The target was a long-chain-fatty-acid–CoA ligase from Pseudomonadota, an enzyme that activates fatty acids by joining them to coenzyme A. The sequence used may represent a single domain.

Target sequence: MDKDGYIRLVDRKKDMVLVSGFNVFPNEMEDVLAGMDALLESACVGVPDDKTGEAVKVFCVRKDPTVAEEDVIAFCRQKLTAYKVPRHVEFVTELPKSTVGKILRRELRST

The site comprised two loops and an adjacent helix, and the binder was an antibody Fv.

Starting design: VH: EVQLQQSGAELVKPGASVKLSCTASGFTDNFFRMHWVKQRPEQGLEWIGRIKSTTGSTKYDPKFQGKATITADTSSNSAYLQLSSLTSEDTAVYYCSRTDIIKNREYWGQGTLVTVSA VL: DIQMTQSPSSLSASLGGKVTITCKASQDVQKFLAWYQHKPGKGPRLLIHYKGELQPGIPSRFSGSGSGRDYSFSISNLEPEDIATYYCLQFGGVYTFGGGTKLEIK

In silico complex, binder last:
Amino acid sequence: MDKDGYIRLVDRKKDMVLVSGFNVFPNEMEDVLAGMDALLESACVGVPDDKTGEAVKVFCVRKDPTVAEEDVIAFCRQKLTAYKVPRHVEFVTELPKSTVGKILRRELRST
Amino acid sequence: EVQLQQSGAELVKPGASVKLSCTASGFTDNFFRMHWVKQRPEQGLEWIGRIKSTTGSTKYDPKFQGKATITADTSSNSAYLQLSSLTSEDTAVYYCSRTDIIKNREYWGQGTLVTVSA
Amino acid sequence: DIQMTQSPSSLSASLGGKVTITCKASQDVQKFLAWYQHKPGKGPRLLIHYKGELQPGIPSRFSGSGSGRDYSFSISNLEPEDIATYYCLQFGGVYTFGGGTKLEIK
């Protein structure tokens, strides 16, 4: 950890989502979703899409079970360019994590 | 300053209906739910139901299905609870509550006393 | 419907002491369980929310824990202002309050 306590989050190339050739960075998406405090945590992955190559899918853990897919999408539309807005939202009780607490996106893609 | 203001006390006759209001002020977003909660004298809290701000969709505890109707008017930032076919068992304090999914916070009104008396 | 069994229904404790209240759900509520304080003449006050999260402005002497169907709530270092009725609420499905626990300080 640097002396400033400032750590820049950088997405790995294999985790980027390619929507019609445009990059969608999982950390940018996850940072936006962190602004919705009724979500405990979220993870962004790409899924295959016949029209755009990939589409954005997010997995969300809810603190409030009344949060629905349309709430998440509407919030994202207020914050993001259209191609970055999730096309799919799945609610889960927990996200898969490594022993050091890192989200394992590979496990989310296989579901 | 955020505030929920509920309508004043009601004295009503059995068999009548009553409509209670809850008006929100000081809120900056529209991603919220309005809930209604009943407390009979010397009894516990009972959740009646809630309405979503974005869709108008409602959900009720089954014991209040047919007794309670929750509505909202977004232009006046108000939610309403209508109670029908009143009996002495409807004598209670009724609270409104607002939950906000952006800030994940909860606010309560001061309560409205409804007294059902012949 | 999810049934909530809250225990005890009433309790008396000394200033500076500690109390524990429990709620048992009829099914797994996935930590969607909240704790409220309610005093006469006022609206209920949310103390603890999902996964035992303490609400802003609530003293750390209030705590909540549990999982599945079994949840507990504690107040340490009891103060006179803690005289109230306390409720659990499951909000994983149709919302259900527990029966309440009336706390008196002797």

Residues are numbered sequentially along each chain, not by an antibody convention. On the target, one loop carried M36, D37 and A38, the other ran from K63 to A68, and the helix presented E70, D71, A74, F75 and Q78. At the start, heavy-chain residues met the helix and both loops, while light-chain residues gathered around target K63 and P65. All structures described here were modeled, and the effects on binding are estimates that have not been tested experimentally.

## Variant 1: heavy-chain I102V

Heavy-chain I102V left the predicted hold on the target about as tight as before. Isoleucine had rested against target M36 and F75 and formed a backbone-to-backbone hydrogen bond with D37. Valine, one carbon smaller, gave up M36 but kept the other interactions, which suggested that the M36 contact contributed little. The starting design was retained.

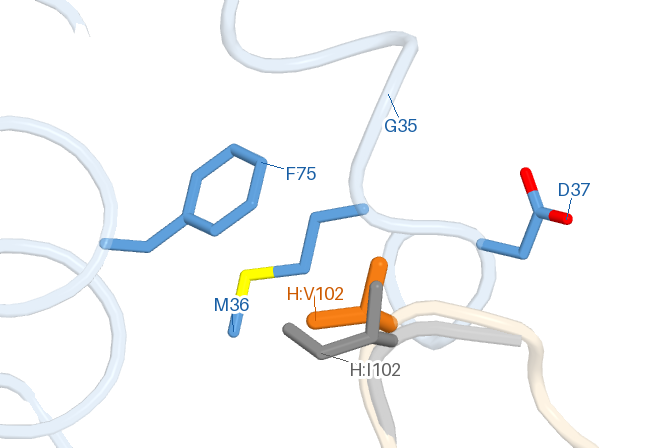
Heavy-chain I102V, with the old side chain in gray, the new one in orange, and target G35, M36, D37 and F75 in blue. Dashes in these pictures mark polar contacts in a single prediction; some don't hold up in repeat predictions, and the text doesn't count them.

## Variant 2: light-chain Y50Q

Light-chain Y50Q greatly weakened the predicted affinity. Tyrosine had lain against target K63, whereas the glutamine variant could not be placed reliably on the target. An aromatic ring offers a lysine side chain a broad, flat surface, which the flexible, polar glutamine probably could not supply.

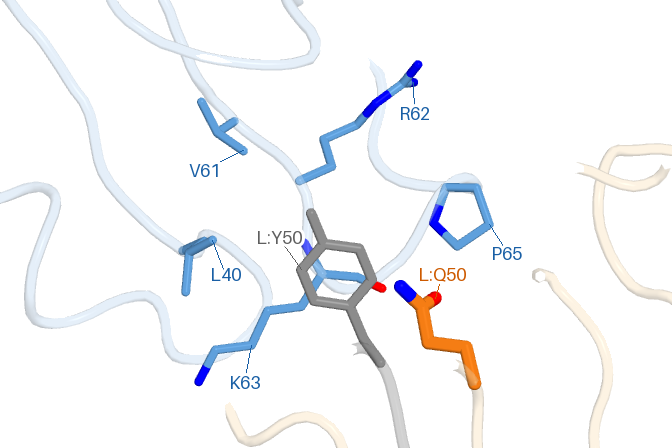
Light-chain Y50Q beside target R62, K63 and P65.

## Variant 3: heavy-chain N104D

With heavy-chain N104D, the binder was predicted to rank far below the best design so far. Asparagine had touched target D37 and A38, and no dependable binding mode emerged with aspartate. Since the two side chains are nearly identical in shape, the likely cause was repulsion between the new negative charge and target D37.

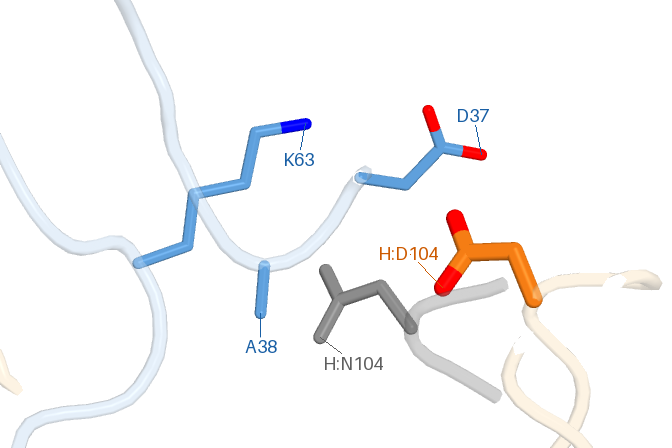
Heavy-chain N104D, laid onto the earlier design's pose, with target D37, A38 and K63.

## Variant 4: heavy-chain T55H/I102H

Against the best design so far, heavy-chain T55H/I102H was predicted to give a much poorer binder. Heavy-chain T55 had only grazed target E70, while I102 had sat against the nonpolar target residues M36 and F75. The new complex was too uncertain for contacts to be assigned. A polar imidazole may have suited that nonpolar patch poorly, but neither replacement was tested alone.

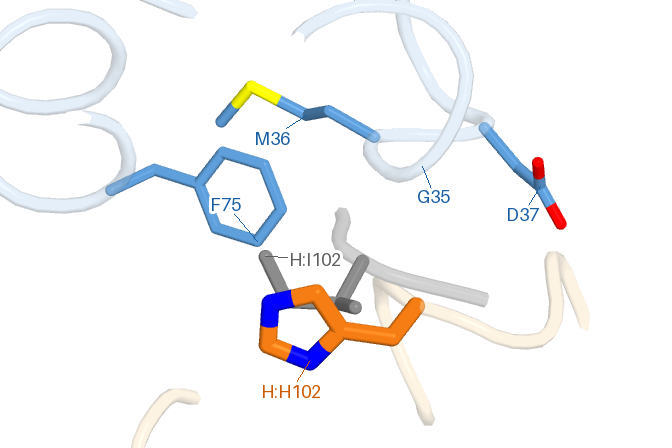
Heavy-chain I102H, superimposed on the earlier design's pose, near target M36, D37 and F75.

## Variant 5: heavy-chain F31Y/I102K

Heavy-chain F31Y/I102K made the modeled hold on the target far looser. Phenylalanine had contacted target A74 and Q78, and isoleucine M36 and F75, but the variant had no well-defined position. Placing a lysine charge against a hydrophobic surface was a plausible cost, although the added tyrosine hydroxyl could also have contributed.

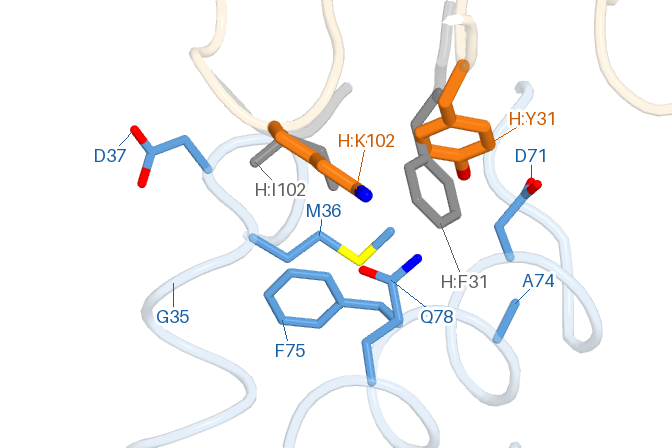
Heavy-chain F31Y/I102K, laid onto the earlier design's pose, with target M36, A74, F75 and Q78.

## Variant 6: light-chain E53Y

Light-chain E53Y sharply lowered the computed affinity. Glutamate had formed a salt bridge with target K63, and with tyrosine the arrangement of the complex became uncertain. A bulky, neutral ring cannot supply a countercharge, so the result suggested that the starting interface depended on this pairing.

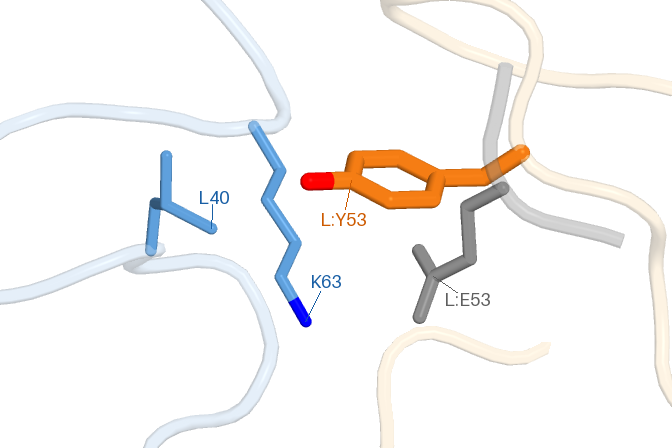
Light-chain E53Y beside target L40 and K63.

## Variant 7: heavy-chain I102L and light-chain E53I

With heavy-chain I102L and light-chain E53I, predicted binding fell far below that of the best design so far, still the starting design. No trustworthy complex showed whether leucine preserved the contacts with target M36, D37 and F75. Losing the salt bridge to target K63 could have sufficed, as in the preceding variant, so the effect of the leucine remained unknown.

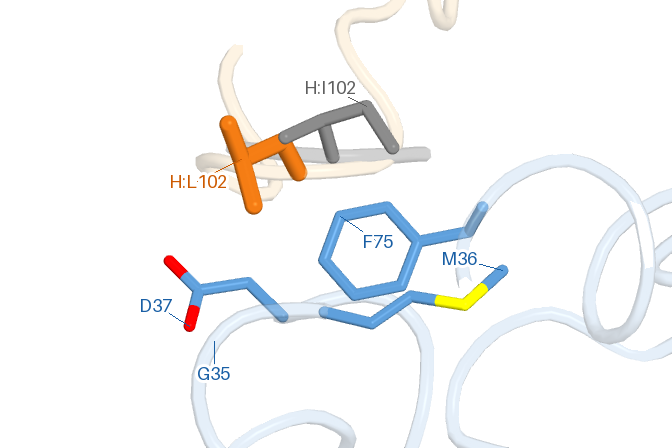
Heavy-chain I102L near target M36, D37 and F75.

## Variant 8: heavy-chain F31I

Compared with the best design so far, heavy-chain F31I was predicted to give a better binder, and it was carried forward. Phenylalanine had touched target A74 and Q78, whereas isoleucine settled against D71, A74 and F75. The compact, branched side chain apparently fitted this face of the helix more closely.

Nearby, heavy-chain N30 gained a hydrogen bond to target Q78, and heavy-chain T55 closed against E70. In exchange, heavy-chain R33 lost a hydrogen bond to target T66, and heavy-chain I101 lost its contact with M36 and its backbone bond to A38.

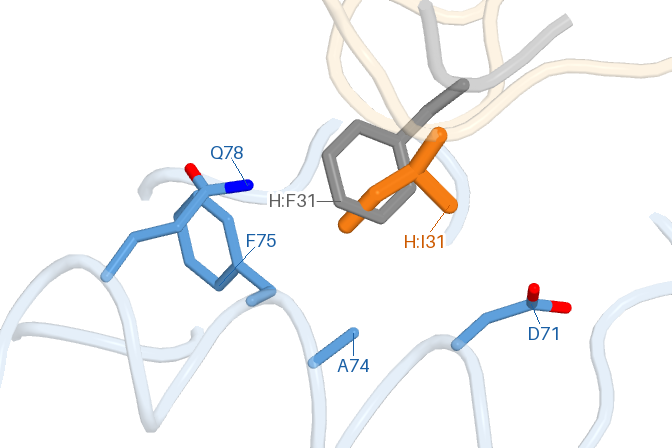
Heavy-chain F31I with target D71, A74, F75 and Q78.

## Variant 9: heavy-chain N104L and light-chain F91R

Heavy-chain N104L with light-chain F91R tightened the predicted hold, and both were adopted. Asparagine had contacted target D37 and A38, while leucine lay against A38 and D64. The light-chain arginine traded phenylalanine's contact with target P65 for a salt bridge to D64.

Heavy-chain I102 also gained contact with target M36 and a backbone hydrogen bond to A38, and light-chain F32 reached D64. Either nonpolar packing or the new charge pair could have explained the gain, since the replacements were not separated.

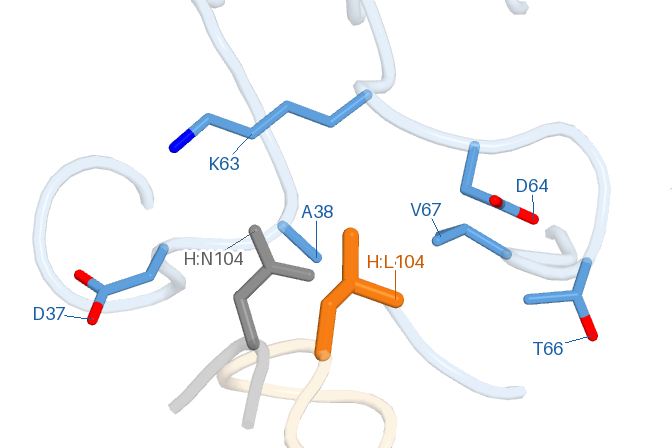
Heavy-chain N104L among target D37, A38, K63 and D64.

## Variant 10: heavy-chain I101L and light-chain R91P

Heavy-chain I101L with light-chain R91P improved the predicted affinity, and this variant became the best design so far. Leucine kept isoleucine's contacts with target V67 and D71, added A38, and restored this position's backbone hydrogen bond to A38. Proline surrendered the salt bridge to target D64 and rested against P65.

Heavy-chain L104 gained contact with target D37, as did light-chain Y50 with D64 and P65, while the contacts just acquired by heavy-chain I102 and light-chain F32 disappeared. The arginine salt bridge was thus dispensable in this setting. Closer shape matching may have outweighed it, though neither replacement could be credited alone.

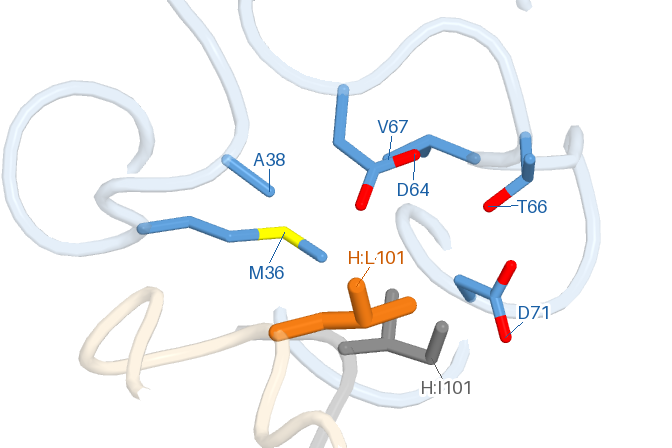
Heavy-chain I101L with target M36, A38, V67 and D71.

## Variant 11: heavy-chain L101V

With heavy-chain L101V, the binder was expected to rank below the best design so far. Leucine had fitted against target A38, V67 and D71, but valine only brushed these residues and M36, and the backbone hydrogen bond to A38 was lost. Hydrophobicity alone therefore seemed insufficient: the shorter side chain, branched close to the backbone, probably could not reach far enough between the target loops.

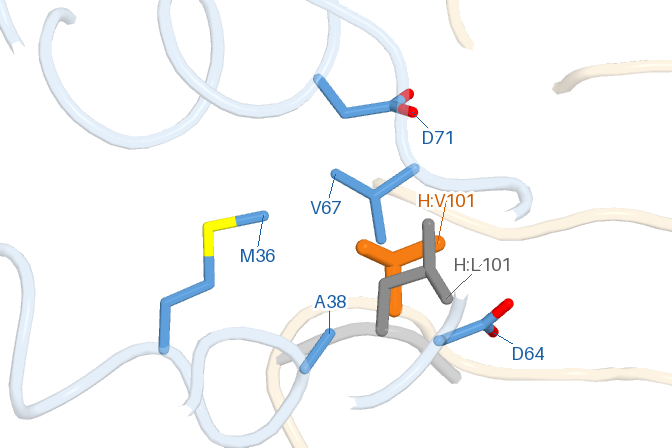
Heavy-chain L101V near target M36, A38, V67 and D71.

## Variant 12: heavy-chain L104G and light-chain F32V

Against the best design so far, heavy-chain L104G with light-chain F32V was predicted to give a poorer binder. Leucine had covered target D37, A38 and K63, whereas glycine scarcely reached D37. Light-chain V32 still touched target P65, as phenylalanine had.

Elsewhere, heavy-chain L101 lost target V67, and light-chain E53 regained a salt bridge to K63 but approached the like-charged D37. Both replacements removed nonpolar surface, so either might have been responsible.

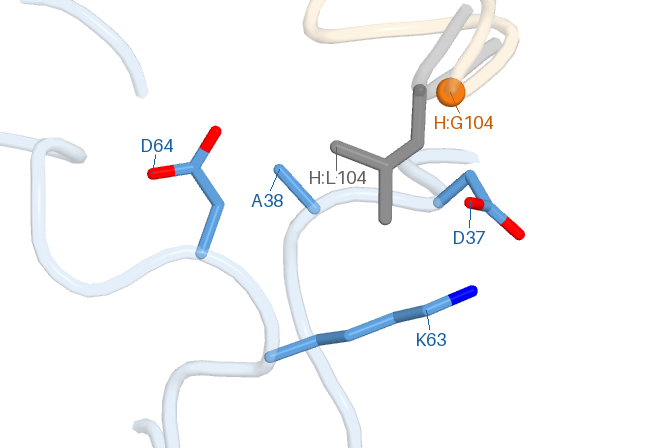
Heavy-chain L104G with target D37, A38, K63 and D64.

## Variant 13: light-chain F32V

Light-chain F32V alone loosened the modeled hold. Valine maintained contact with target P65, but light-chain P91 lost its own contact with that residue. Aromatic rings stack favorably against proline, and phenylalanine may also have helped seat the target loop against light-chain P91. This replacement could therefore have accounted for the preceding decline, leaving the cost of heavy-chain L104G unresolved.

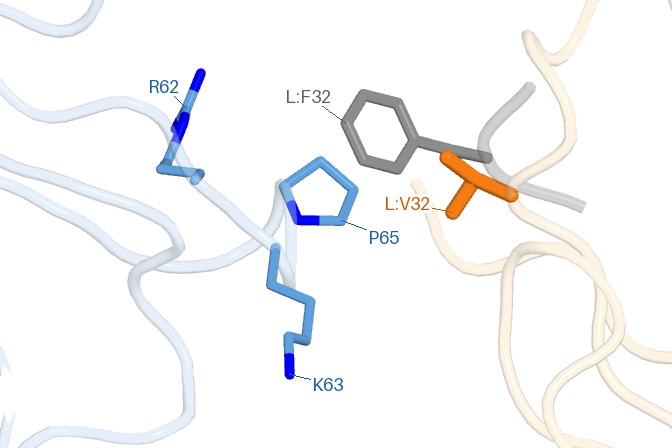
Light-chain F32V beside target R62, K63 and P65.

## Variant 14: heavy-chain I31L/L101V

Heavy-chain I31L/L101V reduced the computed affinity. At position 31, leucine kept target A74 and F75 but lost D71. At position 101, valine retained only target D71 and again lacked the backbone bond to A38. Heavy-chain R33 gained a hydrogen bond and close contact with target T66, while heavy-chain T55 lost E70. Because L101V had been unfavorable alone, the result established no separate penalty for I31L.

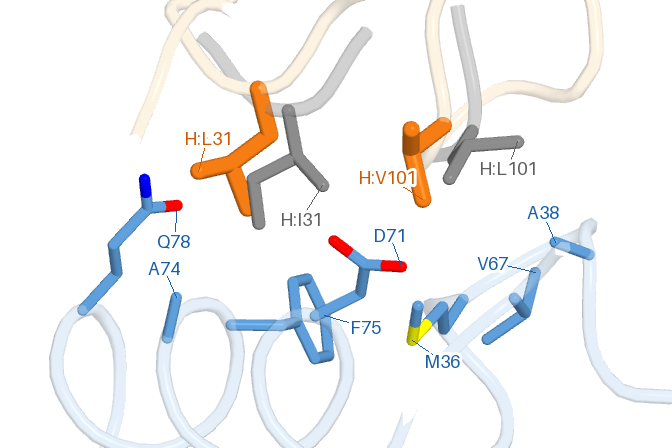
Heavy-chain I31L/L101V with target A38, V67, D71, A74 and F75.

## Variant 15: heavy-chain L104W

With heavy-chain L104W, the binder was predicted to rank alongside the best design so far, and leucine was retained. Tryptophan preserved the contacts with target D37, A38 and K63 and added both packing and a hydrogen bond at D64. These richer contacts did not explain the unchanged outcome, although accommodating the large ring may have offset them.

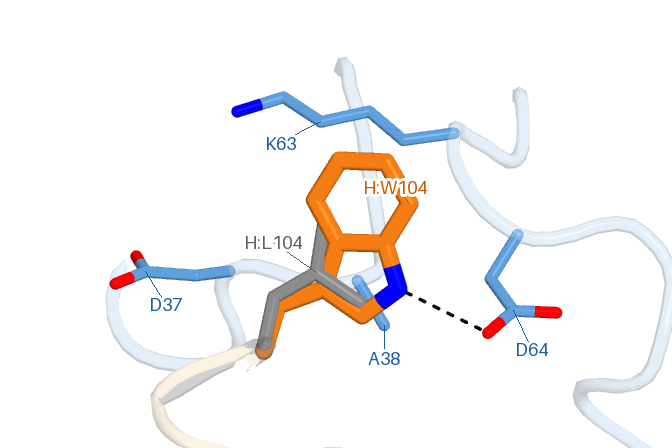
Heavy-chain L104W among target D37, A38, K63 and D64.

## Variant 16: heavy-chain R33N/L104A

Relative to the best design so far, heavy-chain R33N/L104A was predicted to leave binding essentially unchanged, and it was not adopted. Arginine had formed a hydrogen bond to the target T66 backbone and a salt bridge with D71, whereas asparagine made only a hydrogen bond to T66. Alanine kept target D37 but lost A38 and K63.

Neighboring residues appeared to compensate. Heavy-chain K52 switched its salt bridge from target E70 to D71 and bonded to the T66 backbone, while heavy-chain T54 came against D71.

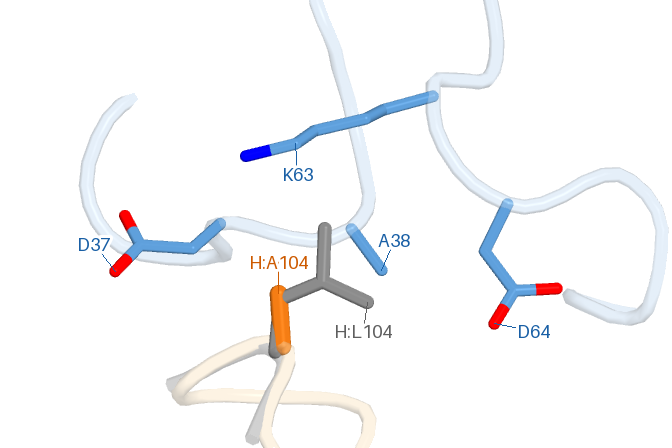
Heavy-chain L104A with target D37, A38, K63 and D64.

## The final design and the target's preferences

The best design overall was variant 10, which differed from the start by heavy-chain F31I/I101L/N104L and light-chain F91P. It was predicted to bind far better than the starting design, and its interface was modeled with confidence.

Final design: VH: EVQLQQSGAELVKPGASVKLSCTASGFTDNIFRMHWVKQRPEQGLEWIGRIKSTTGSTKYDPKFQGKATITADTSSNSAYLQLSSLTSEDTAVYYCSRTDLIKLREYWGQGTLVTVSA VL: DIQMTQSPSSLSASLGGKVTITCKASQDVQKFLAWYQHKPGKGPRLLIHYKGELQPGIPSRFSGSGSGRDYSFSISNLEPEDIATYYCLQPGGVYTFGGGTKLEIK

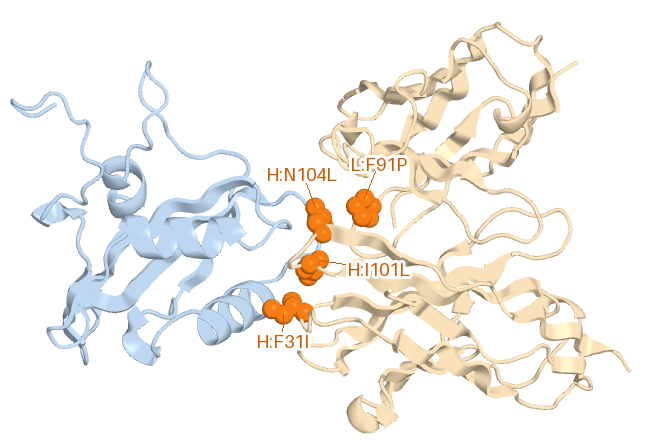
The final complex, with the target in pale blue, the binder in pale orange, and side chains that differ from the start as orange spheres.

The predictions favored well-fitted aliphatic side chains at the center of the heavy-chain interface. These were isoleucine at 31 against target D71, A74 and F75, leucine at 101 against A38, V67 and D71, and isoleucine or valine at 102 beside F75, supported by backbone hydrogen bonds to D37 and A38. Heavy-chain 104 accepted uncharged residues of varied size: leucine, tryptophan and, alongside R33N, alanine. Target D71 was paired with a positive charge, which heavy-chain R33 or K52 could apparently supply.

On the light-chain side, the predictions favored aromatic residues at 32 and 50 around target P65, accompanied in the final design by proline at 91. Light-chain E53 appeared important at the start and was worth keeping, although its salt bridge to target K63 was absent from the final model.

The predictions argued against aspartate at heavy-chain 104, shortening heavy-chain 101 to valine, and removing the rings at light-chain 32 or 50. Histidine or lysine at heavy-chain 102 also looked unfavorable, though that evidence came only from paired replacements.